Student: A loop tyrosine sits in this site, in company with acidic and hydrophobic residues. It belongs to our target, a transcription elongation factor GreA/GreB C-terminal domain-containing protein from Actinomycetes.

The target sequence is: MTSSQTVWITPAAHERLQEELATLQQLTDEVADEEGSDENTAAIQRARRARIQEIHDLLVNAVVGEDPPNDGIAEPGMVVTVRFDDDDDTETFLLGVRGAEYGEIEVYSVQSPLGSAIVGARPGEKRTYTLPSGATATVTLLNAVPYGMHAAEDAKADAK

The starting nanobody is: QWQLVESGGGLVQAGGSLRLSCTASGFTISRVLMGWYRQTAGNEREWVAFITNRGKPYYADSVKGRFTISRDNAKNTVYLQMNSLKPEDTAVYYCAAFPRADPDIIHWGQGTPVTVSS

Backbone model:
């Protein structure tokens, strides 16, 4: 059975993951030179190794720098805007991968309840997912644009 | 470091009222759903109420008409006004914050005990 997932990330997110990986590897190597580690050090090293493995898996499965088609369909790599039909609130977010940073935009994966509900939707289409109360939330897809187009408009605003 | 701190719990006679508060630090509540859960010993946490980003409240049937949830985004605080309390309302009350898009990710407060005596 295949368990690999192709993930979409930006060149900037890919670079940040590589920088984090290098830092974690250096920190792990420094502690490995200290014999007689206590239990706190062992726990920290387990967490670092787990994150290292997570980053390796993301990088091995990554498709870097290729926007999805600009066809309005909600899919990984799109910045989507939805309306919550019960109170008309809206939210704009990137359909991406949790664990990678894409700047200041909110990111939800296709495995999140809303993300999984909205994948494949066209503008105007309604989708549903379950709230903590057990009630069904209804959302309407308003817009989906490739991240590259959205990021170009926001490039100067993301100075921090 | 996201934190939720509840207050306002205590002992009250049946028919009485309490107001619970939950103040957030490390994040802004204006972008999340805020809610209240409660738990008695040996049971799973029970949903009580939540309030949307826009202030629309929802209640469990067992508390509807007696409890009112509200939010004050300027104080980064959510409230639960509990009126006409019954002994069945005795529980530890927990504040919760969760993204509307991914409500399975829940940040919990430490809990505040409420005891309603007959």
């Amino acid at each position: 059975m295949t368990s690999s997932q192709t993930v979409w990330i930006t060149p900037a997110a890919h670079e940040r993951l590589q920088e984090e990986l290098a830092t974690l590897q250096q920190l792990t190597d420094e502690v490995a030179d200290e014999e007689g580690s206590d239990e706190n050090t062992a726990a920290i090293q387990r967490a670092r190794r787990a994150r290292i493995q997570e980053i390796h898996d993301l990088l091995v499965n990554a498709v870097v720098g290729e926007d999805p088609p600009n066809d309005g369909i909600a899919e990984p790599g799109m910045v989507v805007t939805v309306r919550f039909d019960d109170d008309d609130d809206t939210e704009t977010f990137l359909l991406g991968v949790r664990g990678a940073e894409y700047g200041e935009i909110e990111v939800y994966s296709v495995q999140s309840p809303l993300g999984s509900a909205i994948v494949g939707a066209r503008p105007g289409e309604k989708r549903t997912y379950t709230l903590p109360s057990g009630a069904t939330a209804t959302v309407t897809l308003l817009n989906a644009v490739p991240y590259g187009m959205h990021a170009a408009e926001d490039a100067k605003a993301d100075a921090k | 470091q996201w934190q939720l701190v509840e207050s306002g719990g205590g002992l009250v006679q049946a028919g009485g009222s309490l107001r619970l508060s939950c103040t957030a630090s490390g994040f802004t509540i204006s972008r999340v759903l805020m809610g209240w859960y409660r738990q008695t010993a040996g049971n799973e946490r029970e949903w009580v109420a939540f309030i949307t980003n826009r202030g629309k409240p929802y209640y469990a049937d067992s508390v509807k008409g007696r409890f009112t949830i509200s939010r004050d985004n300027a104080k980064n605080t959510v409230y639960l006004q509990m009126n006409s309390l019954k002994p069945e309302d005795t529980a530890v009350y927990y504040c919760a914050a969760f993204p509307r898009a991914d409500p399975d990710i829940i940040h919990w407060g430490q809990g505040t005990p409420v005891t309603v005596s007959s």

How do they meet?

Tutor: Every structure and outcome here is a computational prediction, with no experimental measurement behind it. That tyrosine, Y108, touches P99, A101 and D102 of the binder's CDR3 loop. The binder's R100 reaches the target's acidic D86 and D87, and CDR2 lies along the same acidic stretch.

Student: What do R100K and A101G do in the first round?

Tutor: The pair scores far below the start. R100 originally forms salt bridges with the target's D86 and D87, rests on F84 and hydrogen-bonds through its backbone to Y129, while A101 meets the target's Y108 and L114. The variant cannot be placed reliably. Lysine keeps the charge, but may be a poor substitute for arginine's broad, flat tip.

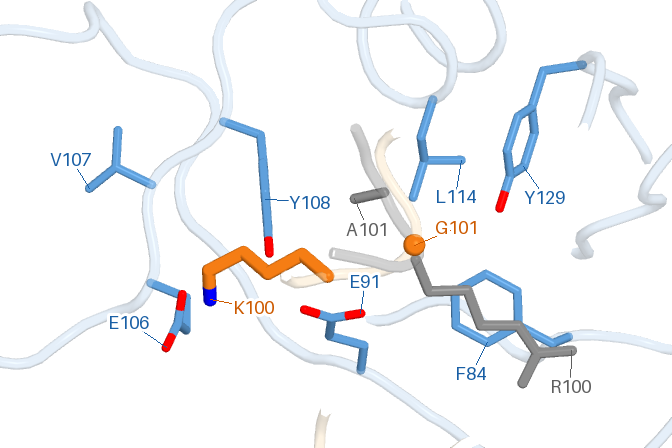
R100K and A101G are overlaid on the earlier pose near Y108 and Y129, with old side chains gray, new ones orange and target residues blue. In every panel, a dashed line is a polar contact in that particular model; only those that persist from model to model count as bonds in the text.

Student: And A101G with K56Y in CDR2?

Tutor: That is predicted to be beneficial, giving the best design so far. K56 hydrogen-bonds to the backbone of the target's D86, whereas tyrosine only grazes D86 and D87. Glycine gives up alanine's packing, keeps the backbone hydrogen bond with the target's L114 and adds another to Y108, perhaps by sitting closer. Neither change is isolated, but the result points to R100K as the earlier problem.

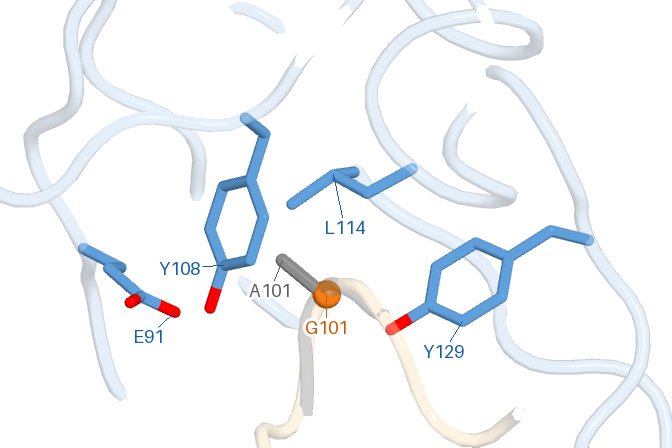
A101G is shown beside the target's Y108 and L114.

Student: Building on that, what about P99Y and G101V?

Tutor: They are predicted to be severely damaging. P99 lightly touches the target's Y108, and G101 bonds to Y108 and L114. Larger side chains may crowd this spot, though there is no dependable model of the variant.

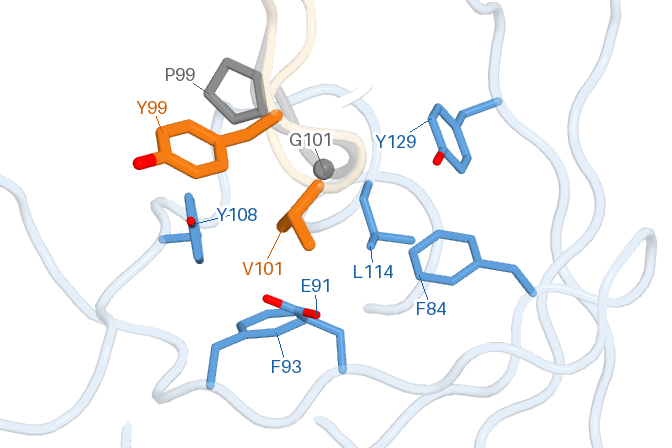
P99Y and G101V appear with the target's F93, Y108 and L114.

Student: How do F50V and T52K fare in CDR2?

Tutor: They score far below the best design so far. F50 lies against the target's L131 and S133, and T52 hydrogen-bonds to its D87. The new contacts are uncertain, but valine offers less surface, and lysine may be too long for threonine's place despite the nearby acids.

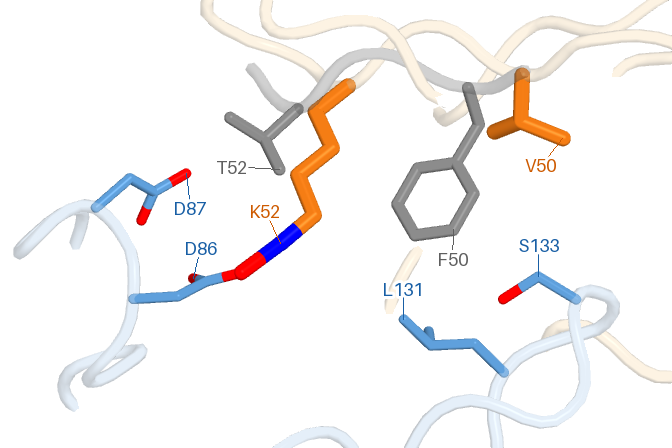
F50V and T52K are drawn with the target's D87, L131 and S133.

Student: What about T52Q, with D104F in CDR3?

Tutor: The prediction is strongly deleterious, with no convincing arrangement of the complex. T52's hydrogen bond to the target's D87 may need a short side chain. However, D104, which only brushes the target's P113, trades its charge for a bulky ring and could also be responsible.

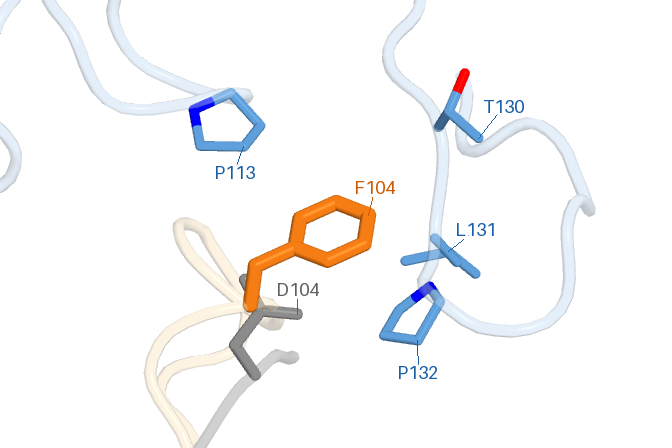
D104F is shown near the target's P113 and P132.

Student: What happens with G101T and D102V?

Tutor: This round scores far below the best design so far. G101 bonds to the target's Y108 and L114, and D102 nestles against its Y108, S112 and P113. Branched side chains might distort this turn, but the variant's position is unresolved.

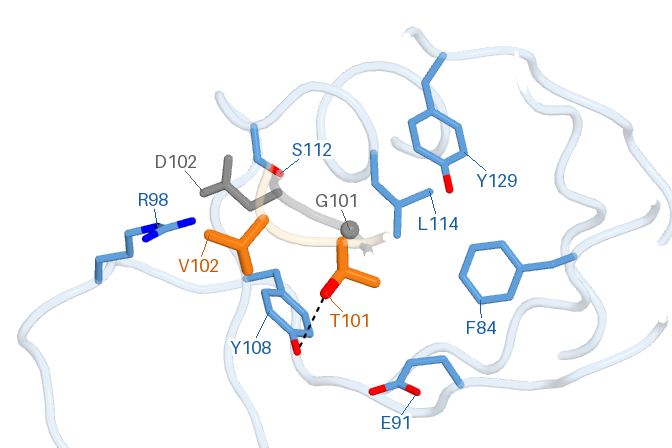
G101T and D102V appear among the target's Y108, S112 and L114.

Student: And R54K in CDR2 with P99R?

Tutor: Together they are predicted to be advantageous, and both carry forward. K54 still touches the target's D87 and D89, though arginine's salt bridge to D89 is gone. Where proline only skims the target's Y108, R99 packs against it and forms a salt bridge with the target's E106. That plausibly outweighs the like charge of the target's R98 nearby.

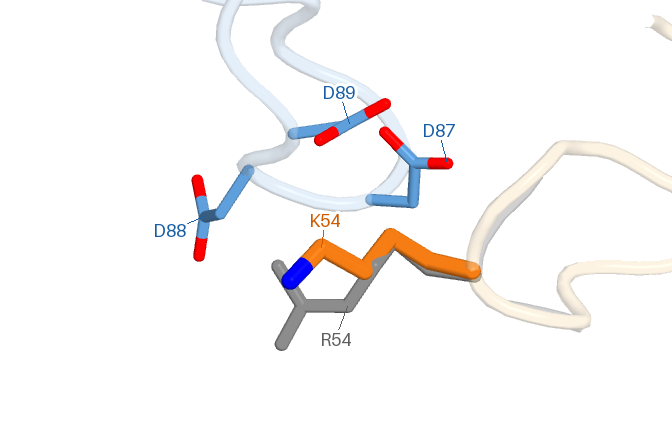
R54K is drawn beside the target's D87, D88 and D89.

Student: What comes of N53S in CDR2 with G101A?

Tutor: The combination is predicted to be highly damaging. Serine turns a faint contact with the target's D89 into a hydrogen bond, and the binder's D104 settles against P113 opposite. Alanine regains its packing on the target's Y108 and L114 but loses glycine's backbone bond to Y108, which may matter more than those gains.

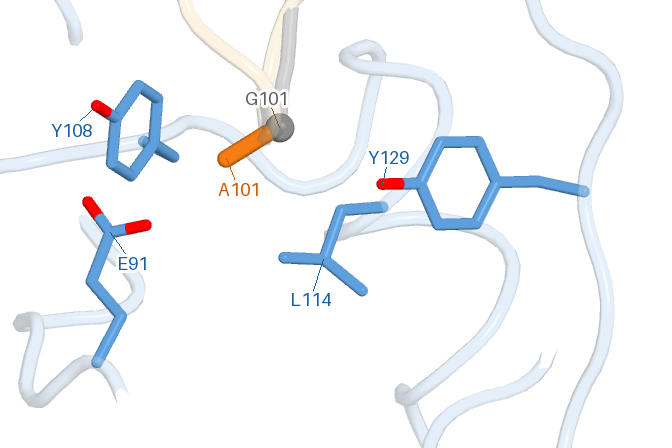
G101A is shown with the target's Y108, L114 and Y129.

Student: How about F50W, with F98I in CDR3?

Tutor: They score far below the best design so far. Tryptophan keeps F50's contact with the target's L131 and adds P132. But isoleucine loses F98's hold on P132, and the binder's P103 leaves L131. A larger ring at one position apparently cannot replace the ring at the other, or is itself a poor fit.

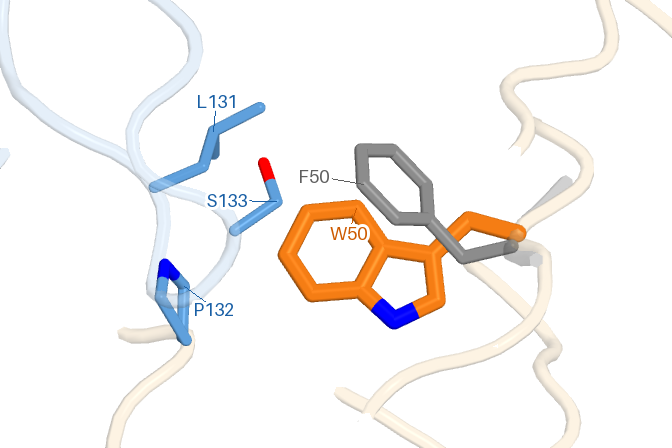
F50W appears beside the target's L131, P132 and S133.

Student: What do R99P and G101L give?

Tutor: A strongly deleterious prediction, without a trustworthy placement. Proline cannot make R99's salt bridge to the target's E106, and leucine may keep the backbone from approaching the target's Y108 as glycine does.

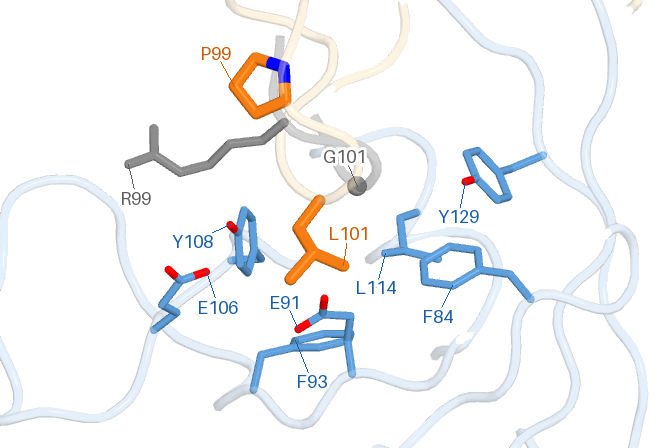
R99P and G101L are drawn with the target's E106, Y108 and L114.

Student: And Y56K with R100L?

Tutor: That variant falls far below the best design so far, and its contacts cannot be assigned. Y56 has only a glancing contact with the target's D86 and D87, and the start accommodates lysine there. Suspicion therefore falls on leucine, which cannot reproduce R100's salt bridge to D87.

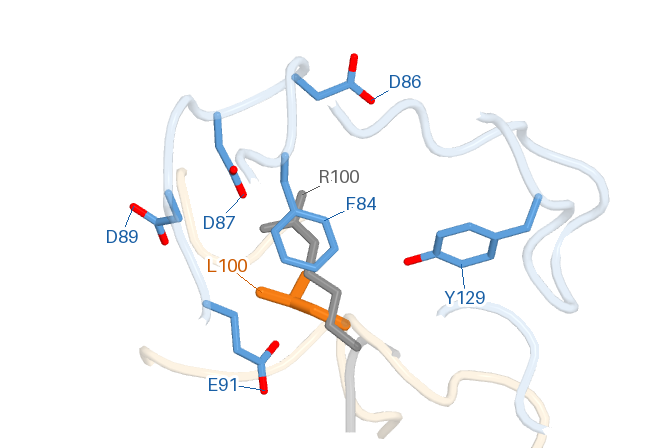
R100L is shown among the target's F84, D87 and Y129.

Student: What about N53P, with I105R in CDR3?

Tutor: This pair scores above the best design so far and takes its place. Proline, like asparagine, hardly touches the target's D89, though it may stiffen CDR2. R105 packs against the target's R98, which isoleucine only grazes, but that brings like charges together, so the local contacts do not readily explain the gain. Elsewhere, the binder's K54 gains a hydrogen bond to the target's D87 backbone, and F50 shifts from the target's L131 to P132.

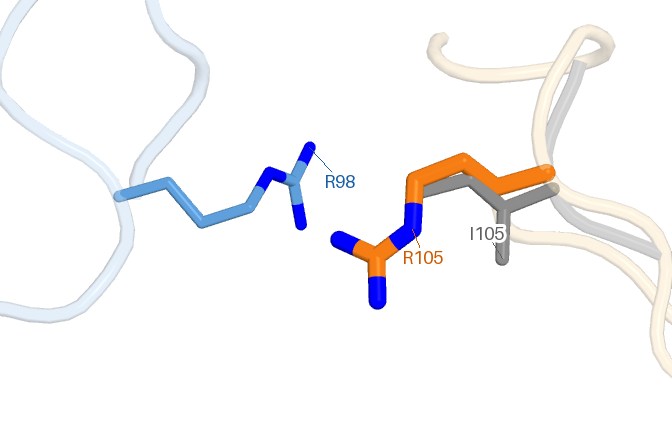
I105R appears next to the target's R98.

Student: How do K54R and R100W do?

Tutor: They are predicted to be very damaging, and no reliable complex emerges. K54 contacts the target's D87 and D89, as arginine does in the start. Tryptophan is the likelier cause: it might cover the target's F84, but lacks R100's charge for D87.

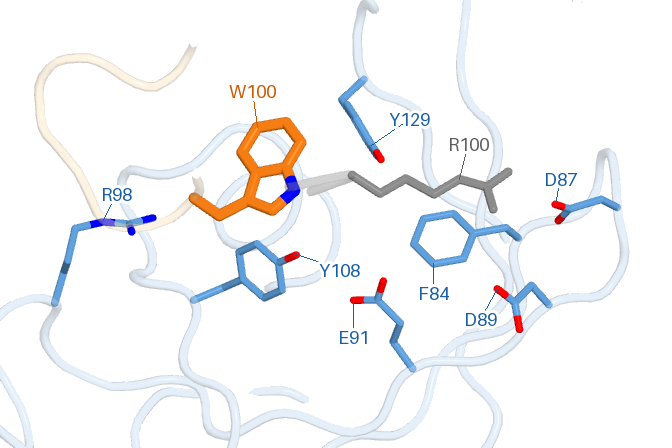
R100W is overlaid on the earlier pose with the target's F84, D87 and Y129.

Student: What follows from R99E and G101V?

Tutor: The design scores far below the best so far. Glutamate pairs with the target's R98 but gives up arginine's links to its E106 and V107 backbone. Valine packs against the target's F93, Y108 and L114, yet loses the backbone bond to Y108. Extra hydrophobic contact does not rescue this pair.

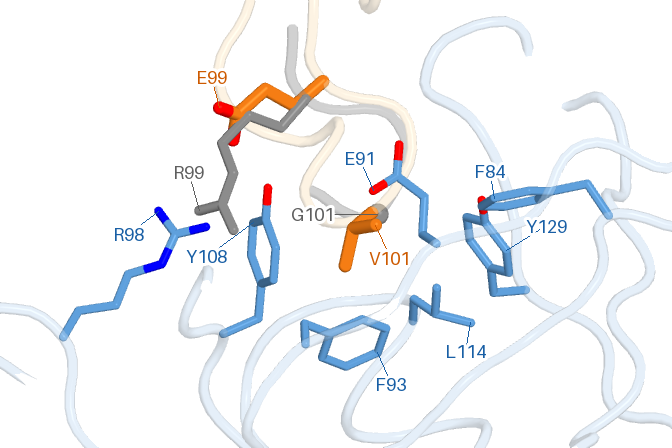
R99E and G101V are drawn with the target's F93, R98 and Y108.

Student: And R100Q with G101A?

Tutor: The predicted effect is heavily deleterious. Glutamine keeps arginine's contacts with the target's F84 and Y129, but not the D87 salt bridge. Alanine touches the target's Y108 without glycine's backbone bonds, and the binder's R99 switches from the target's E106 to E91, suggesting a shifted loop.

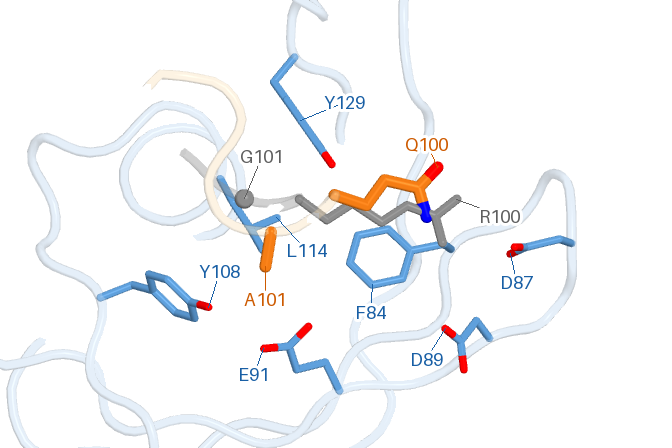
R100Q and G101A appear with the target's F84, D87 and Y108.

Student: What about G101A with D102I?

Tutor: It scores below the best design so far. Both new side chains touch the target's Y108, but glycine's hydrogen bond to it disappears, as does D102's salt bridge with the target's R98. The binder's R99 also loses its contacts with the target's V107 and Y108. Either change could account for the drop.

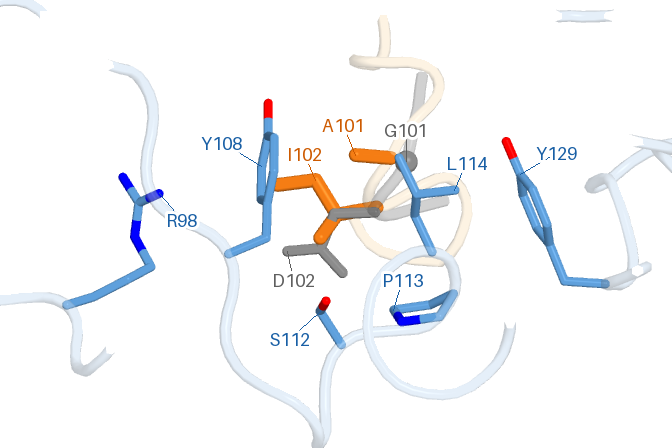
G101A and D102I are shown near the target's R98, Y108 and L114.

Student: Which design is best overall?

Tutor: The one carrying N53P, R54K, K56Y, P99R, A101G and I105R. It scores far above the start, with moderate confidence in its modelled interface.

Its sequence is: QWQLVESGGGLVQAGGSLRLSCTASGFTISRVLMGWYRQTAGNEREWVAFITPKGYPYYADSVKGRFTISRDNAKNTVYLQMNSLKPEDTAVYYCAAFRRGDPDRIHWGQGTPVTVSS

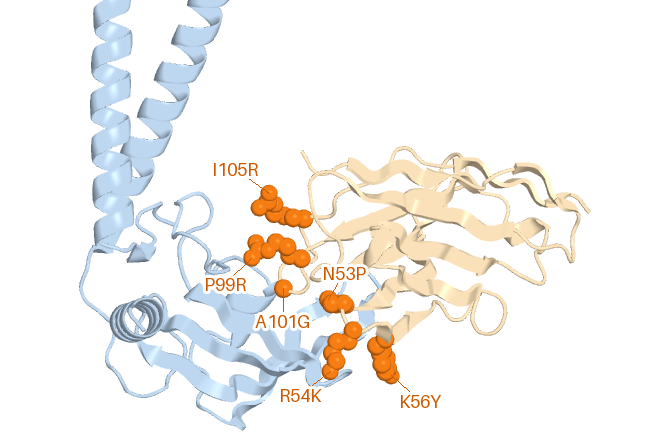
The whole final complex shows the target in pale blue, the binder in pale orange and side chains that differ from the start as orange spheres.

Student: So what does this target want from a binder?

Tutor: The predictions favor a CDR3 with arginine at 99 for the target's E106 and Y108, arginine at 100 for its D87 and F84, glycine at 101 for backbone bonds to its Y108 and L114, and aspartate at 102 for its R98. They also favor phenylalanines at binder positions 50 and 98 against the target's P132, and hydrogen bonds from the binder's T52, K54 and Y58 to the target's acidic stretch.

They argue against replacing R100, even with lysine, adding a side chain at 101, lengthening T52 or swapping those phenylalanines. Since every round pairs its changes, these preferences are inferences, best supported at binder positions 100 and 101.